The target was a RelE/StbE family addiction module toxin from Treponema.

Target sequence: MKKYILRYLPLAKQDLDDIITYIQNNLQNPIAAENTLSKIESAILERLDNPEDFAIWNSKKQRPYPYRRINVGNYTVWYVVIDNIMEIRRILYSRRYEENLI

Starting binder sequence: MTKEEKQMAADRKEIKALAKTIIDLHENSGVDSDEVDIFAHYAKGLAEDADNMSAVELAIAVRSLRYMLRLTTEIIKALQ

Predicted starting complex, target first:
Amino acid sequence: MKKYILRYLPLAKQDLDDIITYIQNNLQNPIAAENTLSKIESAILERLDNPEDFAIWNSKKQRPYPYRRINVGNYTVWYVVIDNIMEIRRILYSRRYEENLI
Amino acid sequence: MTKEEKQMAADRKEIKALAKTIIDLHENSGVDSDEVDIFAHYAKGLAEDADNMSAVELAIAVRSLRYMLRLTTEIIKALQ
């Protein structure tokens, strides 16, 4: 089995920090902030075992490193795989973005 | 209308306006960027779902779309 190394782009770290800070401070809900952070981090670590076993996002052009995603509640983690690196590129609020994956 | 209901209506309107702006920027720029493609795709989805969101979900969606608009603008500027 191929072993993968996890890497966050700086912008993906900022996406996550911004999400958690907003829930904690602006929505004044530190419990939801902690739960959301834990769910996102756990989902990323679980995907790290087999990050290439999941569908690519259908780009209009062939890309050397196509985007894949992890749906975590109302958030989507976007990543690519570069050799043995699972690289987290964005973490976005999606709210049922992938309804057609029933 | 209650204060919460007024805010929710305003948020739905803003979500739809932000999404239109992001989609228009994407289409008008012609840039080749998967990230901008993804932002436009999500903006469309959030706008389509706005009428089914709670007050908290609307607030999060507005904030997320404002962020995506800023990033879309920055990426287009960098690629032009």

Every structure and outcome described here was predicted by computer, and none was measured in an experiment.

## Leucine at 34

The first mutant put leucine in place of Asp34, in the binder's second helix. The aspartate had hydrogen-bonded to target Ser59, formed a salt bridge with target Arg63 and rested against target Tyr67. Computed binding went down sharply, and the starting design remained the baseline. The mutant could not be placed reliably on the target, so I could only infer that this site needed a polar side chain.

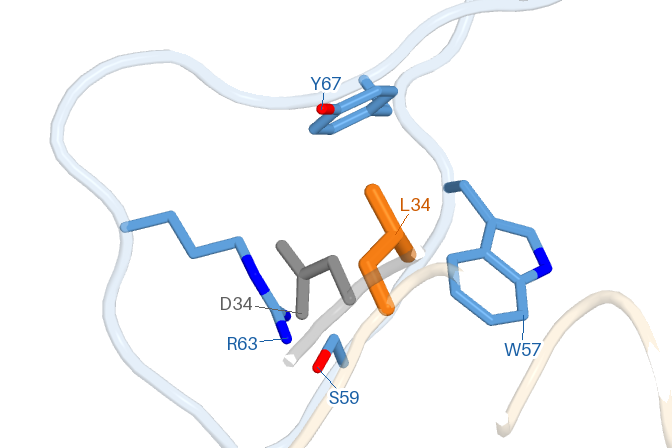
Leucine (orange) in place of binder Asp34 (gray), with target Trp57, Ser59, Arg63 and Tyr67 in blue. Only one of the repeated predictions is pictured each time, with dashes for its possible hydrogen bonds; some don't hold up in repeat predictions, and the text doesn't count them.

## Tyrosine at 34

Next came tyrosine in place of Asp34, the same partner of target Ser59, Arg63 and Tyr67. This mutant was expected to be a weaker binder and was set aside. The ring lay against target Arg63 and Tyr67 without the aspartate's hydrogen bond or salt bridge, and bulk apparently made a poor substitute for them.

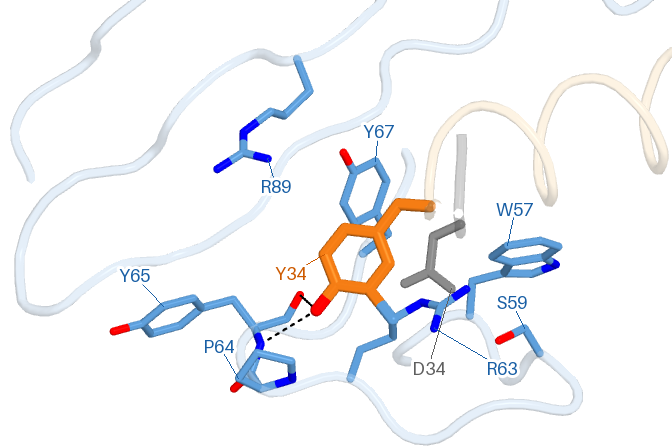
Tyrosine in place of binder Asp34, among target residues including Ser59, Arg63 and Tyr67.

## Arginine at 56

In the binder's third helix, arginine went in place of Val56, which had only grazed target Leu27. Computed binding went down, so valine stayed. The arginine made fuller contact with that leucine, but binder Arg63 lost its hold on target Asp18. A long, charged side chain beside a hydrophobic residue may have disturbed the seating of the helix.

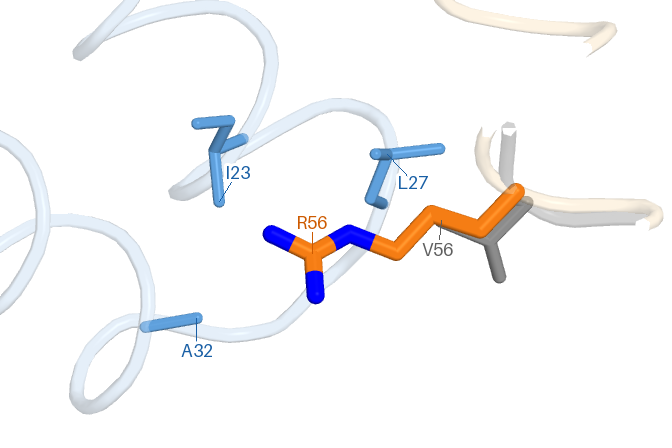
Arginine in place of binder Val56, with target Ile23, Leu27 and Ala32.

## Histidine at 52

Histidine was tried in place of Asn52, which ended the binder's second helix and made a backbone hydrogen bond to target Arg95. Computed binding was essentially unchanged, and the baseline stood. The bond survived, as one might expect of a main-chain contact.

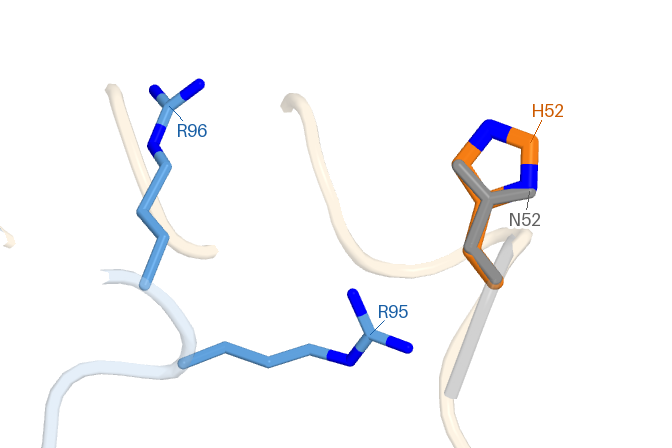
Histidine in place of binder Asn52, with target Arg95 and Arg96.

## Glutamate at 32

This mutant had glutamate in place of Asp32, a binder loop residue that lay against target Lys61 and formed salt bridges with it and with target Arg63. The prediction was a weaker binder, and the edit was dropped. Glutamate kept only the bridge to the lysine, while binder Arg63 lost its hydrogen bond to the backbone of target Asp18. With the charge unchanged, the extra methylene probably spoiled a geometry that had let the loop reach the target's arginine.

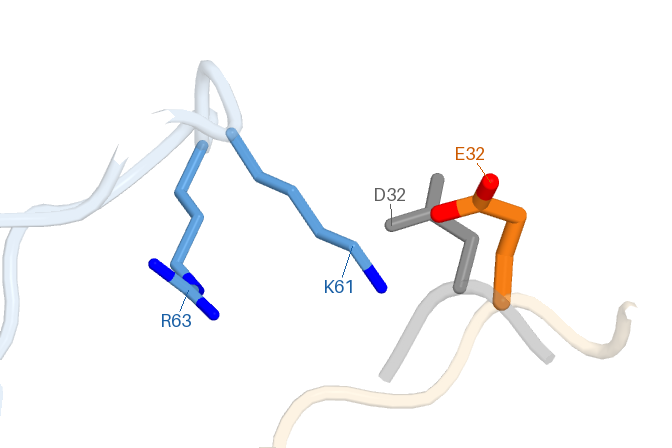
Glutamate in place of binder Asp32, with target Lys61 and Arg63.

## Histidine at 63

The next edit was histidine in place of the binder's own Arg63, in the third helix. The arginine had leaned on target Asp18 and Tyr22 and hydrogen-bonded to the backbone of that aspartate. Computed binding went up by a large margin, and this mutant became the baseline.

Histidine kept the same neighbours but bonded to the aspartate's side chain. Binder Ala59 also gained a backbone hydrogen bond to target Tyr22, and binder Ser64 met target Tyr93. The compact ring seemed to let the helix settle more snugly.

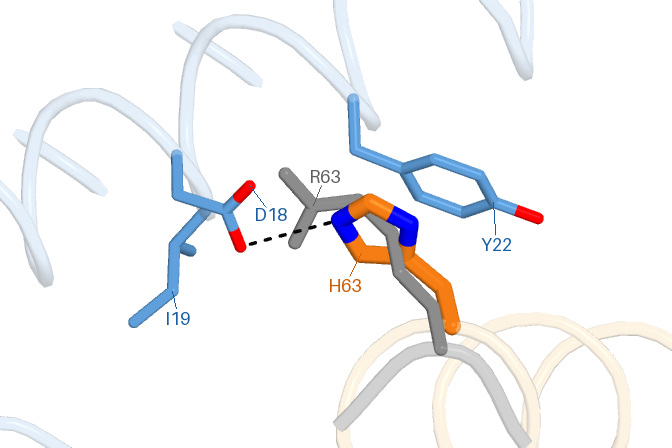
Histidine in place of binder Arg63, with target Asp18, Ile19 and Tyr22.

## Aspartate at 35

Aspartate went in place of Glu35, in the binder's second helix, where the glutamate had lain against target Arg90 in a salt bridge. The mutant was expected to be a stronger binder, and the edit joined His63 in the baseline.

The shorter acid kept the bridge. Binder Asp34 gained a salt bridge to target Lys61 and a hydrogen bond to target Tyr67, and binder His41 reached target Trp57, although binder Asp32 lost its bridge to target Arg63. Holding the same partner on a shorter tether may have drawn this part of the helix inward.

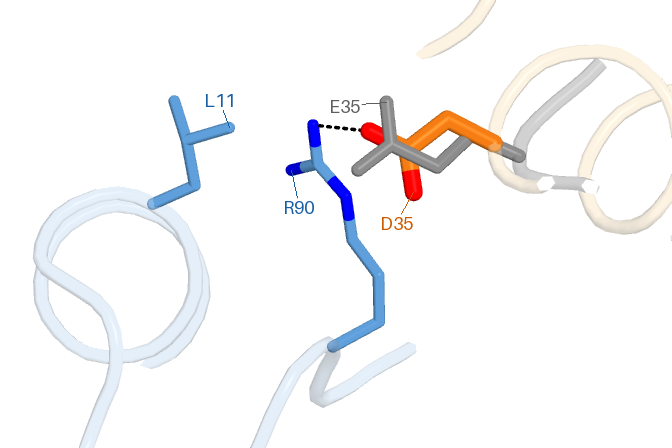
Aspartate in place of binder Glu35, with target Leu11 and Arg90.

## Glutamine at 34

Glutamine was then put in place of binder Asp34, which by now paired with target Lys61 and Arg63 and hydrogen-bonded to target Tyr67. Computed binding held steady, and aspartate was retained. The amide gave up the salt bridges but stayed against target Arg63 and bonded to the backbone of target Tyr67, while binder Asp32 regained its bridge to that arginine. Hydrogen bonding thus seemed to matter more here than charge, though leucine and tyrosine had been tried on a different baseline.

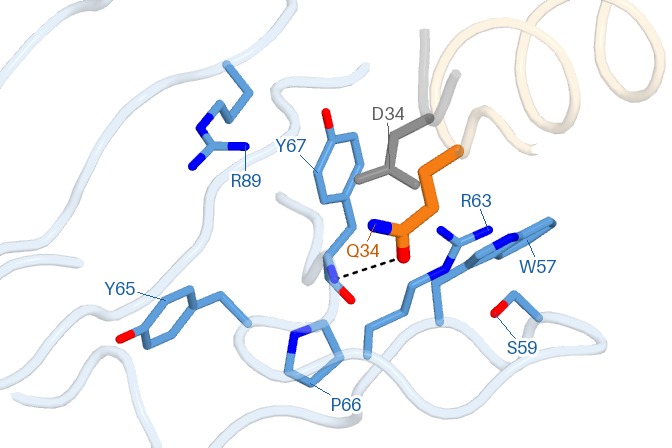
Glutamine in place of binder Asp34, among target residues including Ser59, Arg63 and Tyr67.

## Arginine at 52

Here arginine stood in place of binder Asn52, which on this baseline touched target Tyr97 besides making its backbone bond to target Arg95. There was no appreciable change in computed binding, and the edit was not kept. Those contacts disappeared, and the new positive charge sat close to that of target Arg95. The contacts did not explain why this was tolerated.

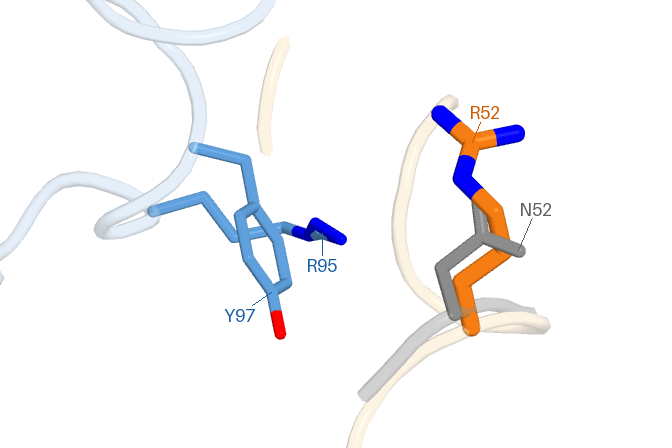
Arginine in place of binder Asn52, with target Arg95 and Tyr97.

## Valine at 71

Valine went in place of Leu71, a residue of the binder's third helix that brushed target Gln14, Asp15 and Arg90. The mutant was expected to bind about as well as the baseline, which stayed. Valine skimmed only the arginine, suggesting that the leucine's glancing contacts had contributed little.

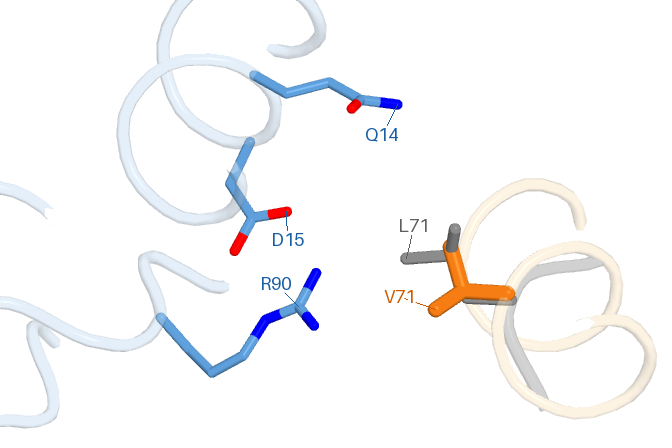
Valine in place of binder Leu71, with target Gln14, Asp15 and Arg90.

## Isoleucine at 35

This mutant carried isoleucine in place of binder Asp35, the salt-bridge partner of target Arg90. It was expected to be a much weaker binder and was discarded. Isoleucine still touched the arginine but could not pair with its charge. Binder Asp34 also lost its bridge to target Lys61, and binder His41 left target Trp78, so the acid had probably been anchoring this stretch of helix.

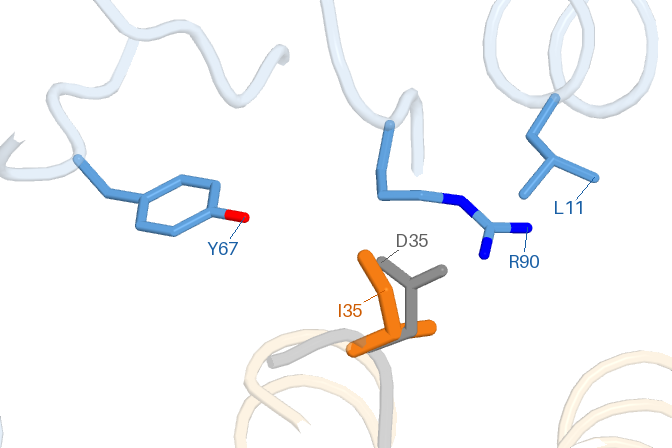
Isoleucine in place of binder Asp35, with target Leu11, Tyr67 and Arg90.

## Valine at 60

In the binder's third helix, valine was tried in place of Ile60, which nestled among target Tyr22, Leu27 and Tyr93. Computed binding stayed level, and isoleucine remained. Valine reached only target Tyr93, and binder Asp49 lost a salt bridge to target Arg95. A smaller branched hydrophobic residue against that tyrosine was apparently enough.

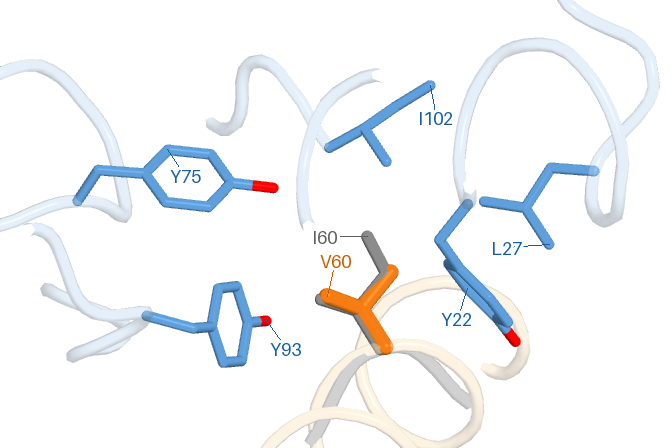
Valine in place of binder Ile60, among target residues including Tyr22, Leu27 and Tyr93.

## Glycine at 28

Glycine went in place of Asn28, in the binder's first helix, where the asparagine had no lasting contact with the target. Predicted binding was much the same, so the baseline stood. Glycine made no stable contact either, and any cost to the helix from its flexibility did not show.

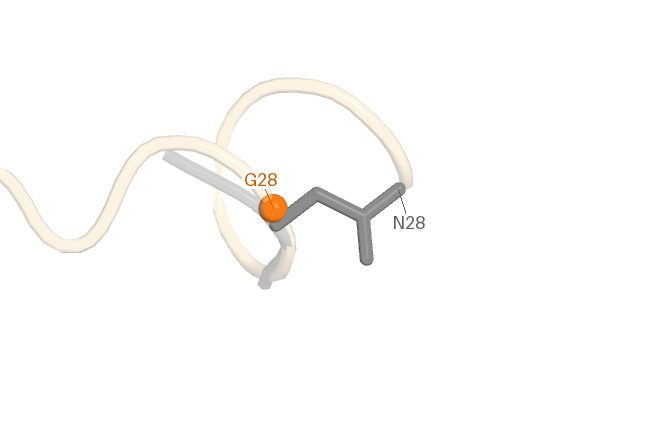
Glycine in place of binder Asn28, with no target residue near enough to draw.

## Glycine at 52

Putting glycine in place of binder Asn52 removed the side chain from a residue that contacted target Arg95 and Tyr97. Computed binding hardly moved, and asparagine was kept. Glycine had no persistent contact with the target. Together with histidine and arginine, it suggested that this position carried little of the interface.

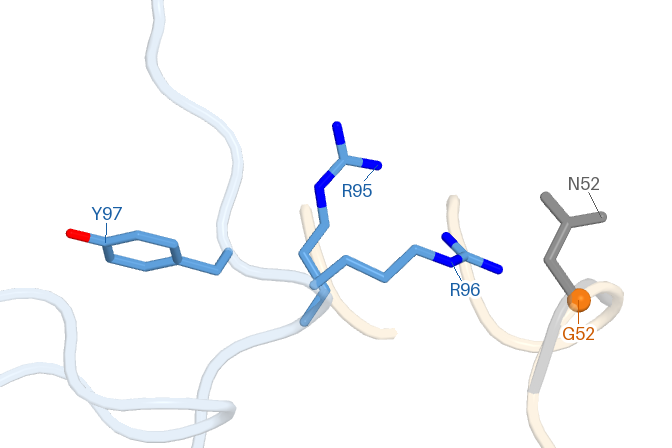
Glycine in place of binder Asn52, with target Arg95, Arg96 and Tyr97.

## Phenylalanine at 67

The next edit was phenylalanine in place of the binder's Tyr67, in the third helix. The tyrosine had lain across target Asp15 and Asp18, hydrogen-bonding to the side chain and backbone of the former. Computed binding went down, and tyrosine stayed. Without the hydroxyl those bonds vanished, and the ring merely grazed target Asp15, Asp18 and Arg90. The hydroxyl had likely tied the ring to an acidic surface that offered little to a plain aromatic group.

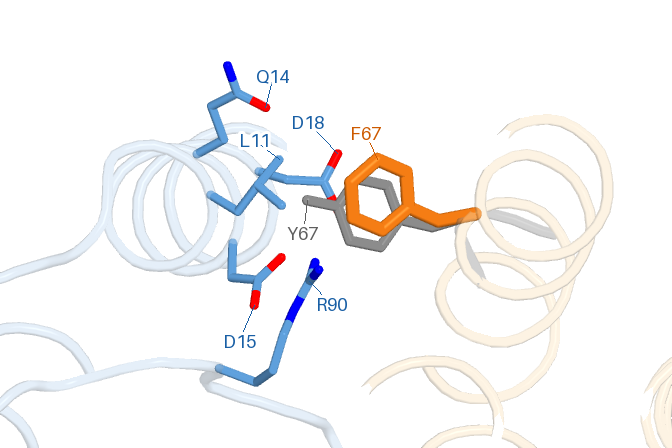
Phenylalanine in place of binder Tyr67, among target residues including Gln14, Asp15 and Asp18.

## Glutamate at 32, with His63 and Asp35

Glutamate in place of binder Asp32 came up again, now with the aspartate bridging only to target Lys61. Computed binding was about equal to the baseline's, and the edit was not adopted. Glutamate preserved that bridge, though binder Asp34 lost its own to the same lysine. The link from this position to target Arg63 was already absent, which may explain why an edit that had been costly earlier was now neutral.

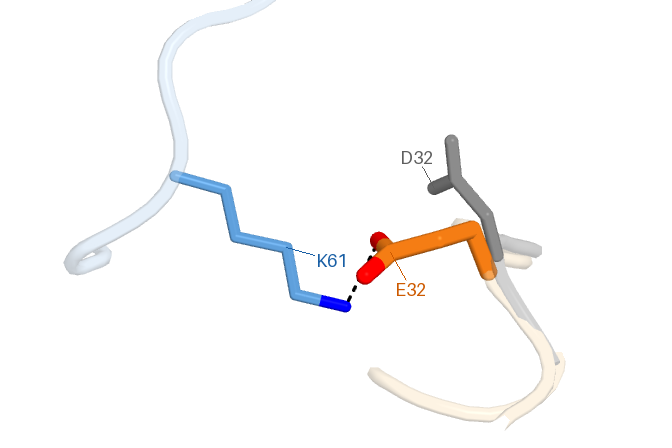
Glutamate in place of binder Asp32, with target Lys61.

## Methionine at 35

Methionine was put in place of binder Asp35, which was still paired with target Arg90. Computed binding went down steeply, leaving the baseline as it was. Methionine lay against target Tyr67 and Arg90 with no salt bridge, and binder Asp34 and Asp37 lost their bridges to target Lys61. A flexible hydrophobic side chain had fared like the branched one, pointing to the missing carboxylate as the likely cause.

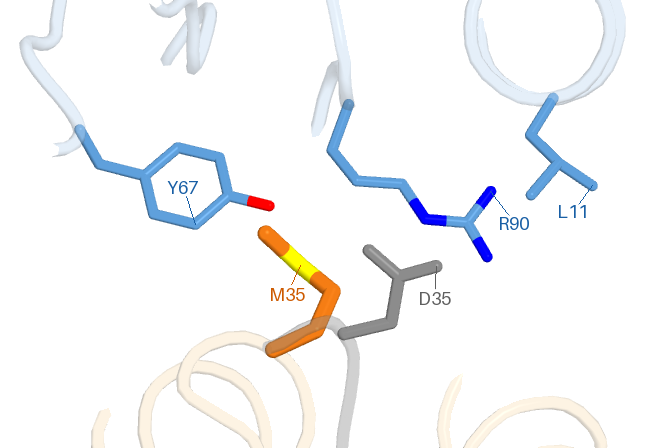
Methionine in place of binder Asp35, with target Leu11, Tyr67 and Arg90.

## Valine at 61

Valine went in place of Ala61, which sat in the binder's third helix against target Tyr93. The mutant was expected to be neither a stronger nor a weaker binder, and alanine stayed. Valine touched the same ring and nothing new, so there seemed to be room for the added methyl groups but no reward.

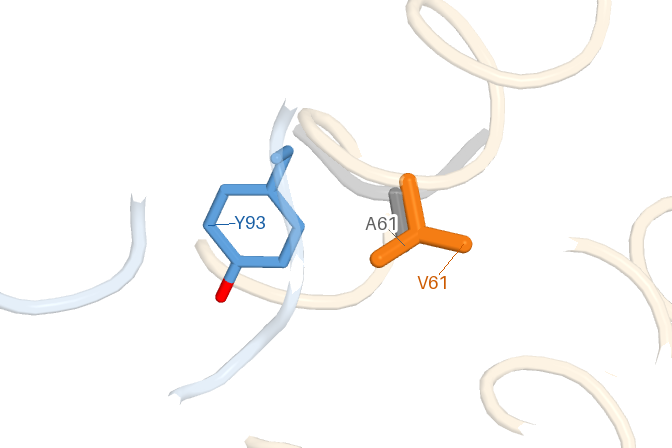
Valine in place of binder Ala61, with target Tyr93.

## Threonine at 42

This mutant had threonine in place of Tyr42, in the binder's second helix. The tyrosine had hydrogen-bonded to target Thr76 and Trp78 and also pressed against target Leu92, Tyr93 and Ser94. Computed binding went up, and the mutant became the baseline.

Threonine touched only target Ser94. Binder Leu46 now met that serine too, and binder Glu48 and Glu57 formed salt bridges with target Arg95 and Arg96, respectively, while some other contacts with target Arg95 were lost. Removing the ring may have let the helices reseat along this target loop, but the local contacts alone did not explain the gain.

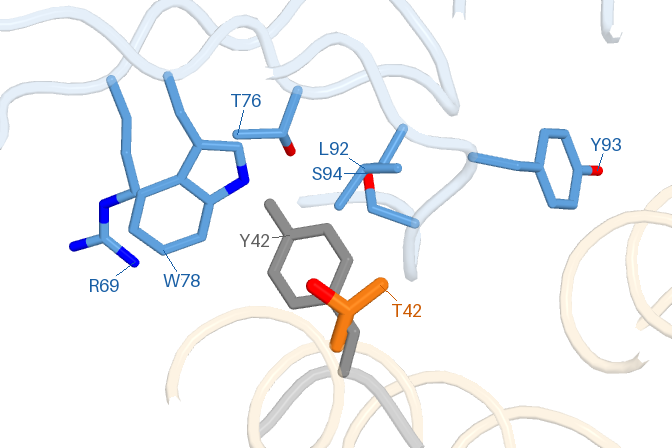
Threonine in place of binder Tyr42, among target residues including Thr76, Trp78, Leu92 and Ser94.

## The best design and what the predictions favored

The best design combined histidine in place of Arg63, aspartate in place of Glu35 and threonine in place of Tyr42. It was expected to be a far stronger binder than the start, and its interface was modelled with confidence.

Final binder sequence: MTKEEKQMAADRKEIKALAKTIIDLHENSGVDSDDVDIFAHTAKGLAEDADNMSAVELAIAVHSLRYMLRLTTEIIKALQ

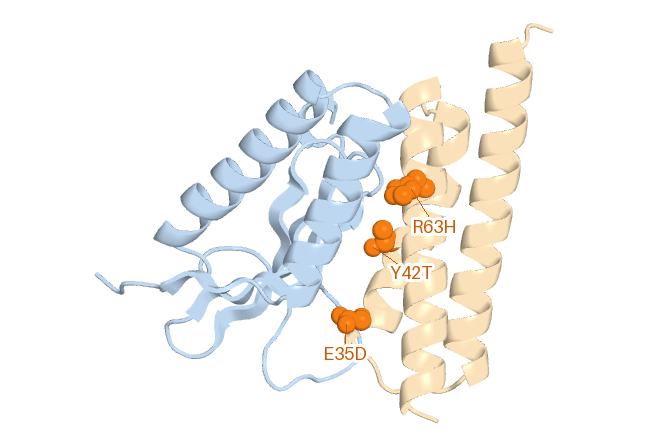
The whole final complex, with the target in pale blue, the binder in pale orange and the side chains that differ from the start as orange spheres.

The predictions favored acids at binder positions 32, 34, 35 and 37, facing target Lys61, Arg63 and Arg90. Position 35 called for a carboxylate, preferably aspartate, whereas 34 accepted aspartate or glutamine. Opposite target Asp15 and Asp18, they favored rings able to hydrogen-bond: tyrosine at binder position 67 and histidine at 63. At binder position 42, the small threonine was preferred to tyrosine.

Between these polar sites, binder Ile38, Phe39, His41, Leu46, Ile60, Ala61 and Met68 covered target Trp57, Trp78, Leu92 and Tyr93. Of those binder positions only 60 and 61 were varied, and each tolerated valine. Binder positions 28, 52 and 71 were indifferent to the edits tried.

The binder changes that the predictions advised against were hydrophobic or aromatic residues at 34, hydrophobic ones at 35, arginine at 56, loss of the hydroxyl at 67, and a longer acid at 32 when that residue was bridging to target Arg63.